# Side-chain swaps in a nanobody against a bacterial oxidative damage protection protein

The target was a bacterial oxidative damage protection protein: MPEADPNRLVHCKKLDRELPGLAKPPFPTDLGKFVYENVSKEAWDLWLQESVRYINTYRVDLSSREGTEFMMKQLRIWLGLEEGEQAATAWTPPEE

The starting nanobody, numbered sequentially along its chain, was: EVQLVESGGRLVRTGGSLRLSCAASGFTSDYVIIGWFRQAPGKEREVVAAILVINDRATHASFVKGRFTISRDNAKNTVYLQMNSLKPEDTAVYYCAATYLGSWGSYGDWDYWGQGTQVTVSS

Structure prediction before any mutation:
């Protein structure tokens, strides 16, 4: 995971402040570019902590397609790129 | 620079055991998933097992059904795949791969890949 670049401020969409961004995209996809441009290091660390909670709470199978898709969706919701609260009210846990 | 170097692939007989090793370095955070993939000739790559480094939570694909176990040695920065009760169907190139948590685009589309190690299971 990239370190902060204290000389490159972004308007952090998650924290709604000008804060140091990541030194480089955390990964090479369009979503990684979005994080590089719009998410501070501080916010990204919060996401990483939150993602571990999702994995533990929903017993996400990291070796499955379903687990991968669930985590990708949670990130997009967390970033505001997808409607997360709609998903939460209609969502049925797959580990039932 | 993330570096993943596999070792341990060889020819084994049906019913045999084999341990693969992956020396894994260069990560800037423990929020990383390291795993094993395999690809048999003419087939798509598939995840065999994965481990989340920060808490050592491991998952295994259903098709290995307790025959394979992923583990990690923190002191050596090494991830292992213990392969037991090997079958000819397990013949494949096995890859160590890694991705940062929540950062992959689709199943099996991970950021970093080793060179692969050949496992061949004979009857």
């Amino acid at each position: 995971m990239p370190e902060a670049d204290p000389n490159r401020l972004v308007h952090c969409k998650k924290l709604d402040r000008e804060l140091p961004g990541l030194a480089k995209p955390p990964f090479p996809t369009d979503l990684g570019k979005f994080v590089y441009e719009n998410v501070s290091k501080e916010a990204w660390d919060l996401w990483l902590q939150e993602s571990v909670r999702y994995i533990n709470t929903y017993r996400v199978d990291l070796s499955s397609r379903e687990g991968t898709e669930f985590m990708m969706k949670q990130l997009r919701i967390w970033l505001g790129l997808e409607e997360g609260e709609q998903a939460a009210t209609a969502w049925t846990p797959p580990e039932e | 620079e993330v570096q993943l170097v596999e070792s341990g692939g060889r020819l084994v007989r049906t019913g045999g055991s084999l341990r693969l090793s992956c020396a894994a370095s260069g990560f800037t955070s423990d929020y990383v998933i390291i795993g094993w993939f395999r690809q048999a000739p003419g087939k798509e790559r598939e995840v065999v097992a994965a481990i989340l480094v920060i808490n050592d939570r491991a998952t295994h694909a259903s098709f290995v059904k307790g025959r394979f176990t992923i583990s990690r040695d923190n002191a050596k920065n090494t991830v292992y795949l213990q392969m037991n009760s090997l079958k000819p169907e397990d013949t494949a190139v096995y890859y160590c791969a890694a991705t940062y948590l929540g950062s992959w685009g689709s199943y099996g589309d991970w950021d970093y890949w080793g060179q692969g190690t050949q496992v061949t299971v004979s009857s």

All structures and binding effects described here were computed rather than measured.

## Step 1: G102L

Gly102, in the binder's CDR3 loop, only grazed target Phe27. With G102L introduced, binding was predicted to stay about the same. Leucine reached target Trp44, Trp47, Leu48 and Met71, but binder Thr59 lost a hydrogen bond to the backbone of target Leu62, so gain and loss may have cancelled. The starting design remained the parent, the best so far.

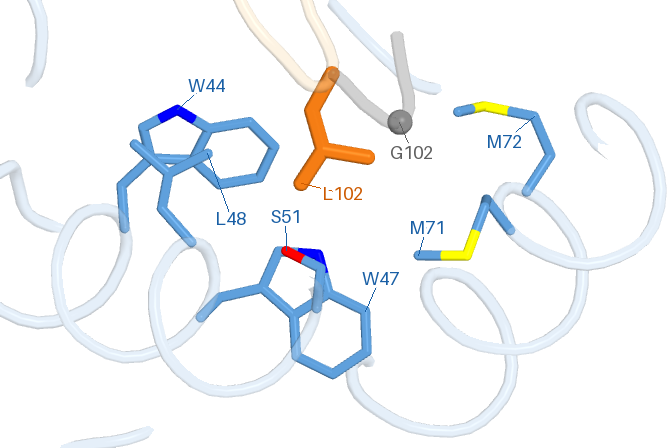
G102L, with the old side chain gray, the new one orange, and target residues including Trp44, Trp47, Leu48 and Met71 blue. In every panel, a dashed line is a polar contact in that particular model; a bond that most other predictions lack is treated as absent in the text.

## Step 2: S103I

The binder was altered by S103I, at a CDR3 serine that also just brushed target Phe27. Its predicted grip was essentially unchanged. Isoleucine settled against Phe27, but this hydrophobic contact apparently added little, and the swap was dropped.

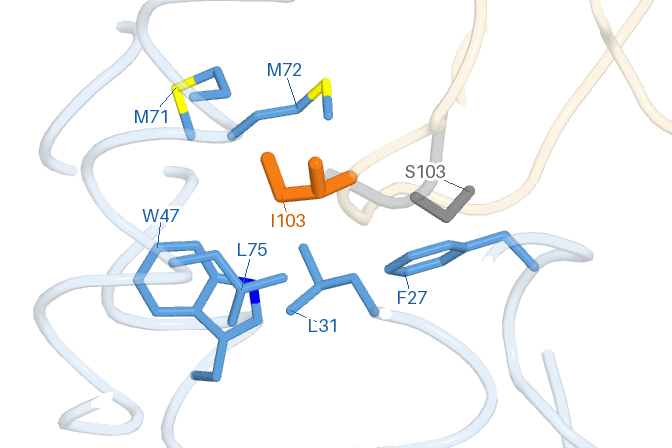
S103I beside target Phe27, Leu31, Trp47 and Met71.

## Step 3: S103Y

S103Y replaced the same lightly engaged serine with tyrosine. The swap probably improved binding, according to the prediction, and this variant became the parent. Tyrosine lay against target Pro2 and Pro26 and hydrogen-bonded to target Trp44. A long side chain with a polar tip may have suited this site better than isoleucine did.

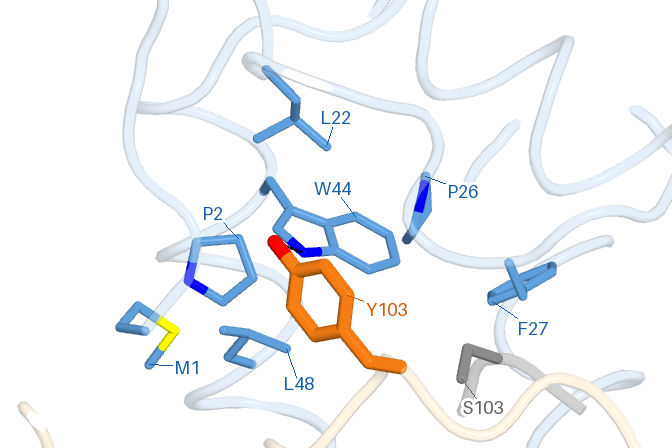
S103Y beside target Pro2, Pro26, Phe27 and Trp44.

## Step 4: W110D

Binder Trp110, in CDR3, made only glancing contact with target Leu62. When W110D was introduced, predicted binding weakened greatly, and the parent was kept. No reliable bound arrangement emerged. So slight a contact could not explain the loss; the tryptophan may instead have supported the loop's shape.

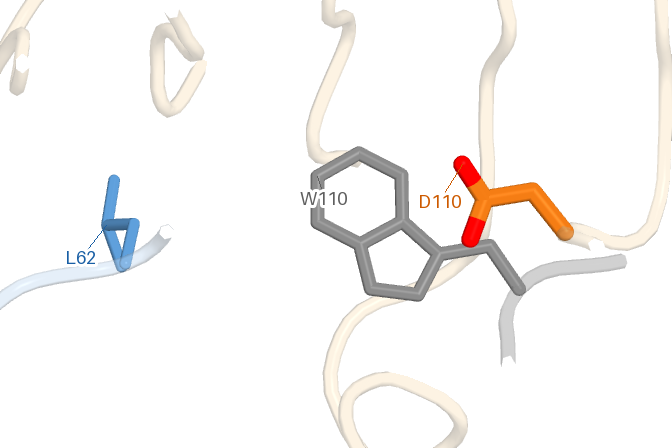
W110D beside target Leu62.

## Step 5: T59L

The binder was altered by T59L in CDR2. Thr59 had rested against target Asp61 and Leu62, hydrogen-bonding to Asp61 and to the backbone of Leu62 and Ser63. The modelled grip loosened sharply, and the swap was rejected. The variant could not be placed with confidence, plausibly because leucine is bulkier and lacks threonine's hydrogen-bonding hydroxyl.

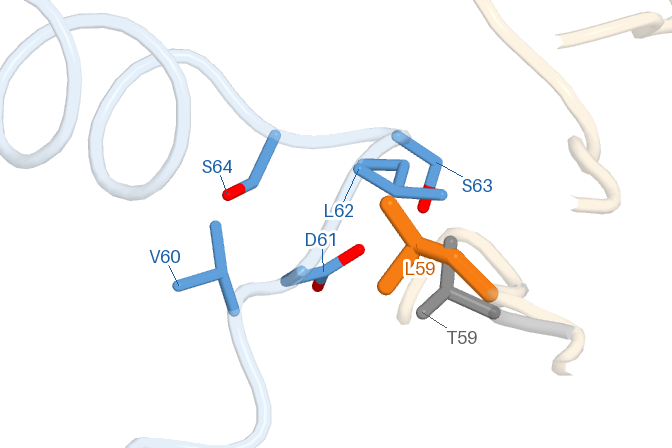
T59L, laid onto the parent's pose, beside target Asp61, Leu62 and Ser63.

## Step 6: Y103R

Y103R removed the CDR3 tyrosine that met target Pro2, Pro26 and Trp44. It probably made little difference to computed binding, and the parent kept Tyr103. Arginine leaned on target Phe27 instead. Elsewhere, binder Arg57 no longer sat close to the like charge of target Arg59, while binder Leu101 and Trp104 lost touch with target Ile55 and Leu62, respectively. These changes may have balanced, and the tyrosine ring seemed dispensable.

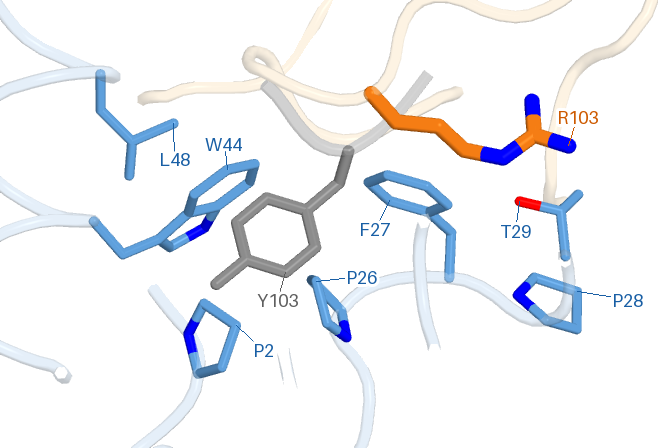
Y103R beside target Pro2, Pro26, Phe27 and Trp44.

## Step 7: S29R

Binder Ser29, in CDR1, sat against target Met1. With S29R introduced, binding was expected to weaken, so serine stayed. Arginine found no lasting partner, suggesting that a small residue fitted better beside the target's amino terminus.

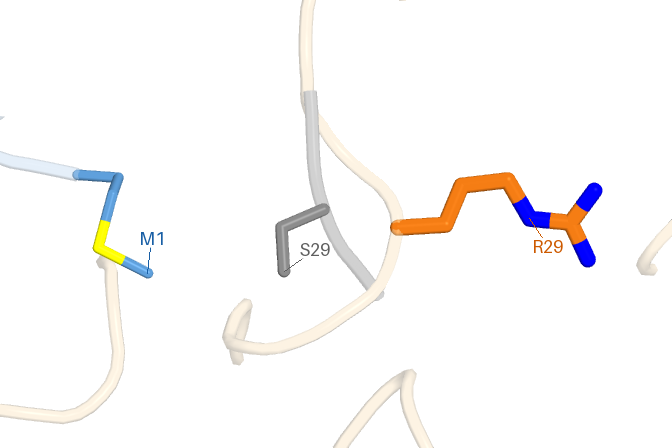
S29R beside target Met1.

## Step 8: L52R

The binder was altered by L52R, at a CDR2 leucine that touched target Ile55. Its predicted grip became far looser, and the parent was retained. No dependable complex was obtained, but a charge placed against this hydrophobic helix residue would likely be costly to bury.

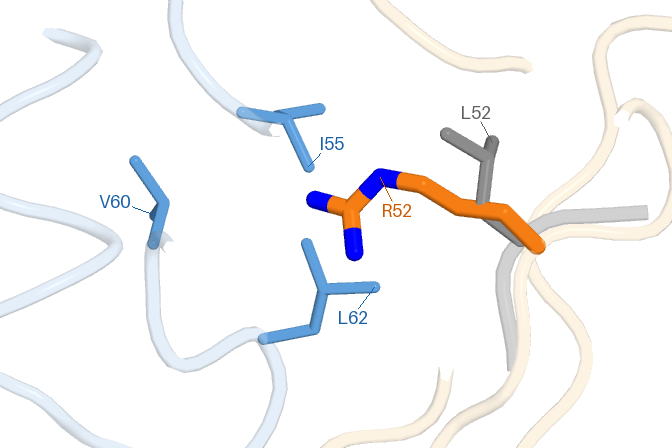
L52R, laid onto the parent's pose, beside target Ile55, Val60 and Leu62.

## Step 9: Y107D

Y107D replaced a CDR3 tyrosine lying along target Ser64 and Arg65. By the prediction, it probably impaired binding, and it was discarded. Although aspartate can pair with arginine, it made no persistent contact with the target. The ring's reach and broad surface apparently mattered more than an opposite charge.

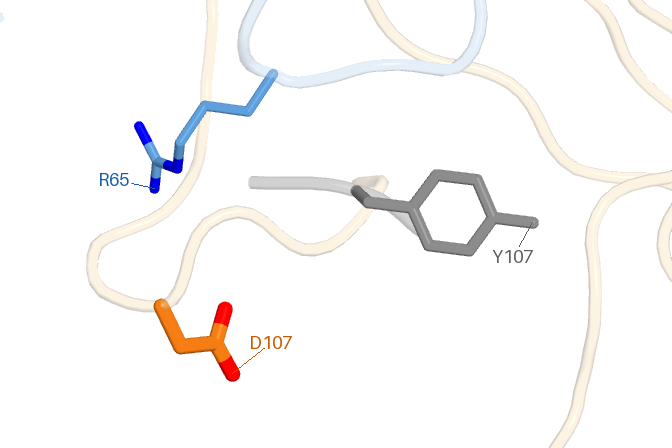
Y107D beside target Arg65, with the parent laid onto the new pose.

## Step 10: T59K

Binder Thr59 still tied CDR2 to target Asp61, Leu62 and Ser63 through hydrogen bonds. When T59K was introduced, computed binding weakened severely, and threonine was kept. Despite the prospect of a salt bridge to Asp61, no convincing binding mode appeared. As with leucine, the likely cause was the loss of a compact side chain bearing a hydroxyl.

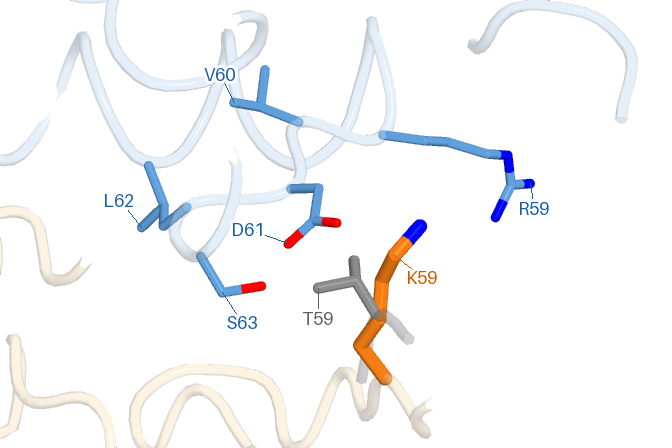
T59K beside target Arg59, Asp61, Leu62 and Ser63.

## Step 11: Y31E

The binder was altered by Y31E, at a CDR1 tyrosine that contacted target Leu48, Gln49 and Val52. Its predicted grip tightened, and the variant became the parent.

Glutamate merely skimmed Leu48. In CDR2, however, the backbone of binder Ala50 and both the backbone and side chain of binder Thr59 gained hydrogen bonds to target Ser63. Thr59 gave up its bond to target Asp61, and binder Leu101 left target Ser51. Removing the ring may have let the nanobody seat itself better against the Ser63 loop.

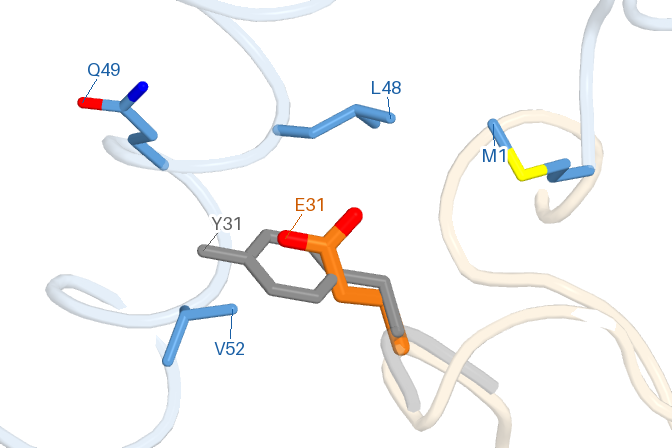
Y31E beside target Met1, Leu48, Gln49 and Val52.

## Step 12: R57Y

R57Y replaced a CDR2 arginine that touched target Arg59 and hydrogen-bonded to its backbone, despite their like charges. The swap probably impaired binding, as modelled, and the parent stood.

Locally the change looked attractive: tyrosine removed the repulsion, contacted target Ile55, Arg59, Val60 and Leu62, and bonded to the backbone of Arg59 and Val60. In CDR3, though, binder Gly102 lost its backbone hydrogen bond to target Trp44, and binder Tyr103 lost its bond to the target's Met1 backbone and its contact with Lys24, while gaining Phe27. That rearrangement may have outweighed the local benefit.

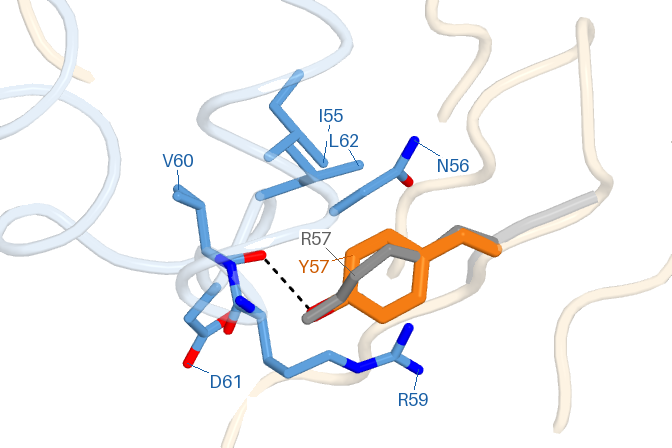
R57Y beside target Ile55, Arg59, Val60 and Leu62.

## Step 13: W104F

Binder Trp104, in CDR3, nestled against target Leu62, Thr68 and Met71. With W104F introduced, binding was predicted to weaken greatly, so tryptophan stayed. Phenylalanine kept Thr68 and Met71 and reached target Ile55 and Met72, but lost Leu62. Binder Thr59 also let go of Leu62, and binder Ala50 lost its bond to target Ser63. The smaller ring may have shifted the binder away from that loop.

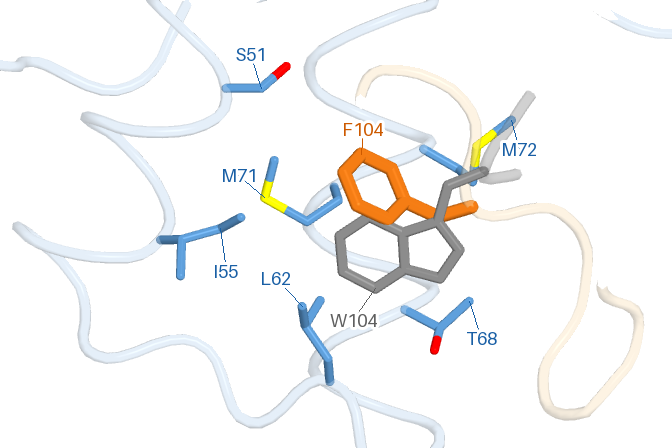
W104F beside target Ile55, Leu62, Thr68 and Met71, with the parent laid onto the new pose.

## Step 14: Y100L

The binder was altered by Y100L, at a CDR3 tyrosine resting on target Met1. Its computed grip loosened greatly, and the swap was set aside. Leucine still touched Met1, but binder Ala50 and Thr59 lost the hydrogen bonds to target Ser63 gained in step 11, while Thr59 regained its bond to target Asp61. The tyrosine may therefore have helped orient the whole binder.

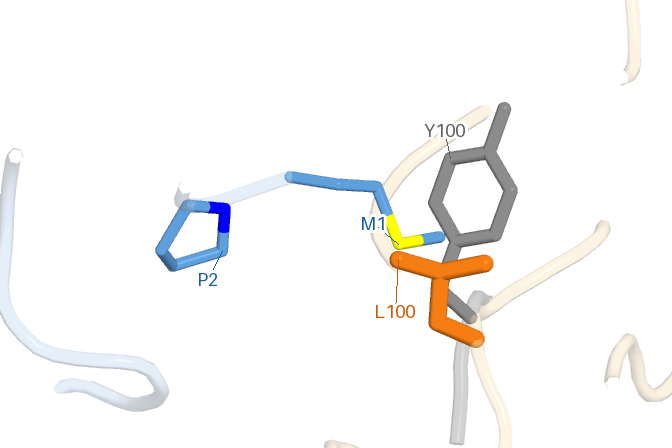
Y100L beside target Met1 and Pro2.

## Step 15: R57Y and Y103S

R57Y and Y103S were made together. Binder Arg57 had adjoined target Arg59, while binder Tyr103 had touched target Met1, Pro2, Lys24 and Pro26 and bonded to the Met1 backbone. The pair probably improved binding, by the prediction, and both swaps passed into the parent.

Tyr57 made the same contacts as in step 12, and Ser103 only brushed target Pro2, Pro26 and Phe27. This time binder Gly102 kept its bond to target Trp44. Since R57Y alone had been unfavorable, its value depended on position 103. Perhaps the two tyrosines preferred different seatings, and serine relieved the conflict.

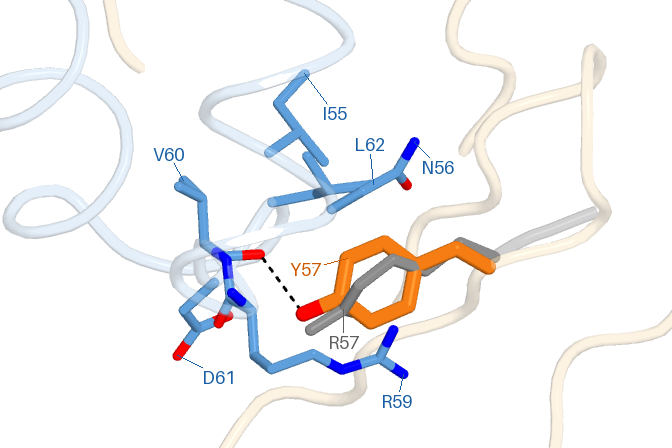
R57Y beside target Ile55, Asn56, Arg59, Val60 and Leu62.

## Step 16: L52Y

Binder Leu52, in CDR2, still lay against target Ile55. When L52Y was introduced, predicted binding weakened drastically, and leucine was retained. The variant had no trustworthy placement on the target. Together with L52R, this suggested a snug hydrophobic site intolerant of larger, more polar side chains.

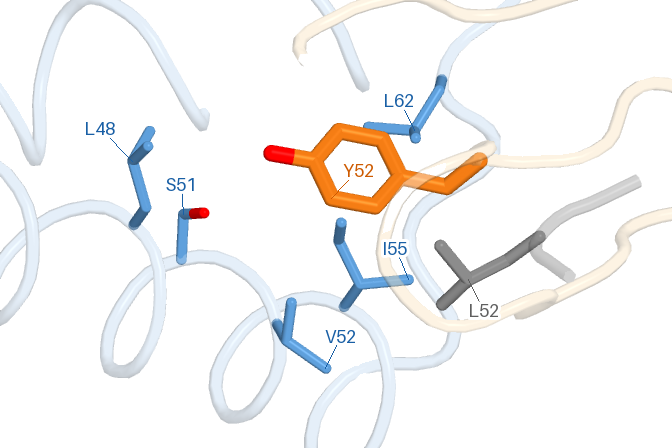
L52Y beside target Leu48, Val52, Ile55 and Leu62.

## The resulting design

The best design was that of step 15: EVQLVESGGRLVRTGGSLRLSCAASGFTSDEVIIGWFRQAPGKEREVVAAILVINDYATHASFVKGRFTISRDNAKNTVYLQMNSLKPEDTAVYYCAATYLGSWGSYGDWDYWGQGTQVTVSS

It differed from the start only by Y31E and R57Y, position 103 having returned to serine. It was predicted to bind far better, with a confidently modelled interface.

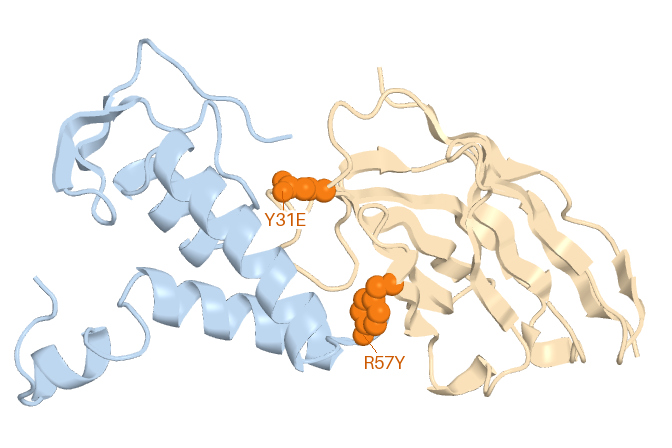
The final complex, with the target pale blue, the binder pale orange, and the changed side chains, Glu31 and Tyr57, as orange spheres.

## What the target wants from a binder

The predictions favored a close hold on the target loop from Arg59 to Ser64 and on the helices flanking it. In the binder's CDR2, that meant a compact hydrogen-bonding threonine at 59, a backbone bond from Ala50, and an aliphatic leucine at 52. Tyrosine at 57 was favored with serine at 103, but not with tyrosine there.

In CDR3, they favored large aromatics: Trp104 against target Leu62, Thr68 and Met71, Tyr100 against target Met1, Tyr107 along target Ser64 and Arg65, and Trp110, possibly as a support. In CDR1, serine was preferred to arginine at 29, and glutamate to tyrosine at 31.

The swaps to avoid were those that enlarged binder positions 29, 52 or 59 or shrank those CDR3 aromatics, even when an opposite charge lay nearby. Extra hydrophobic contact brought no predicted gain when hydrogen bonds to target Leu62 or Ser63 were lost along the way.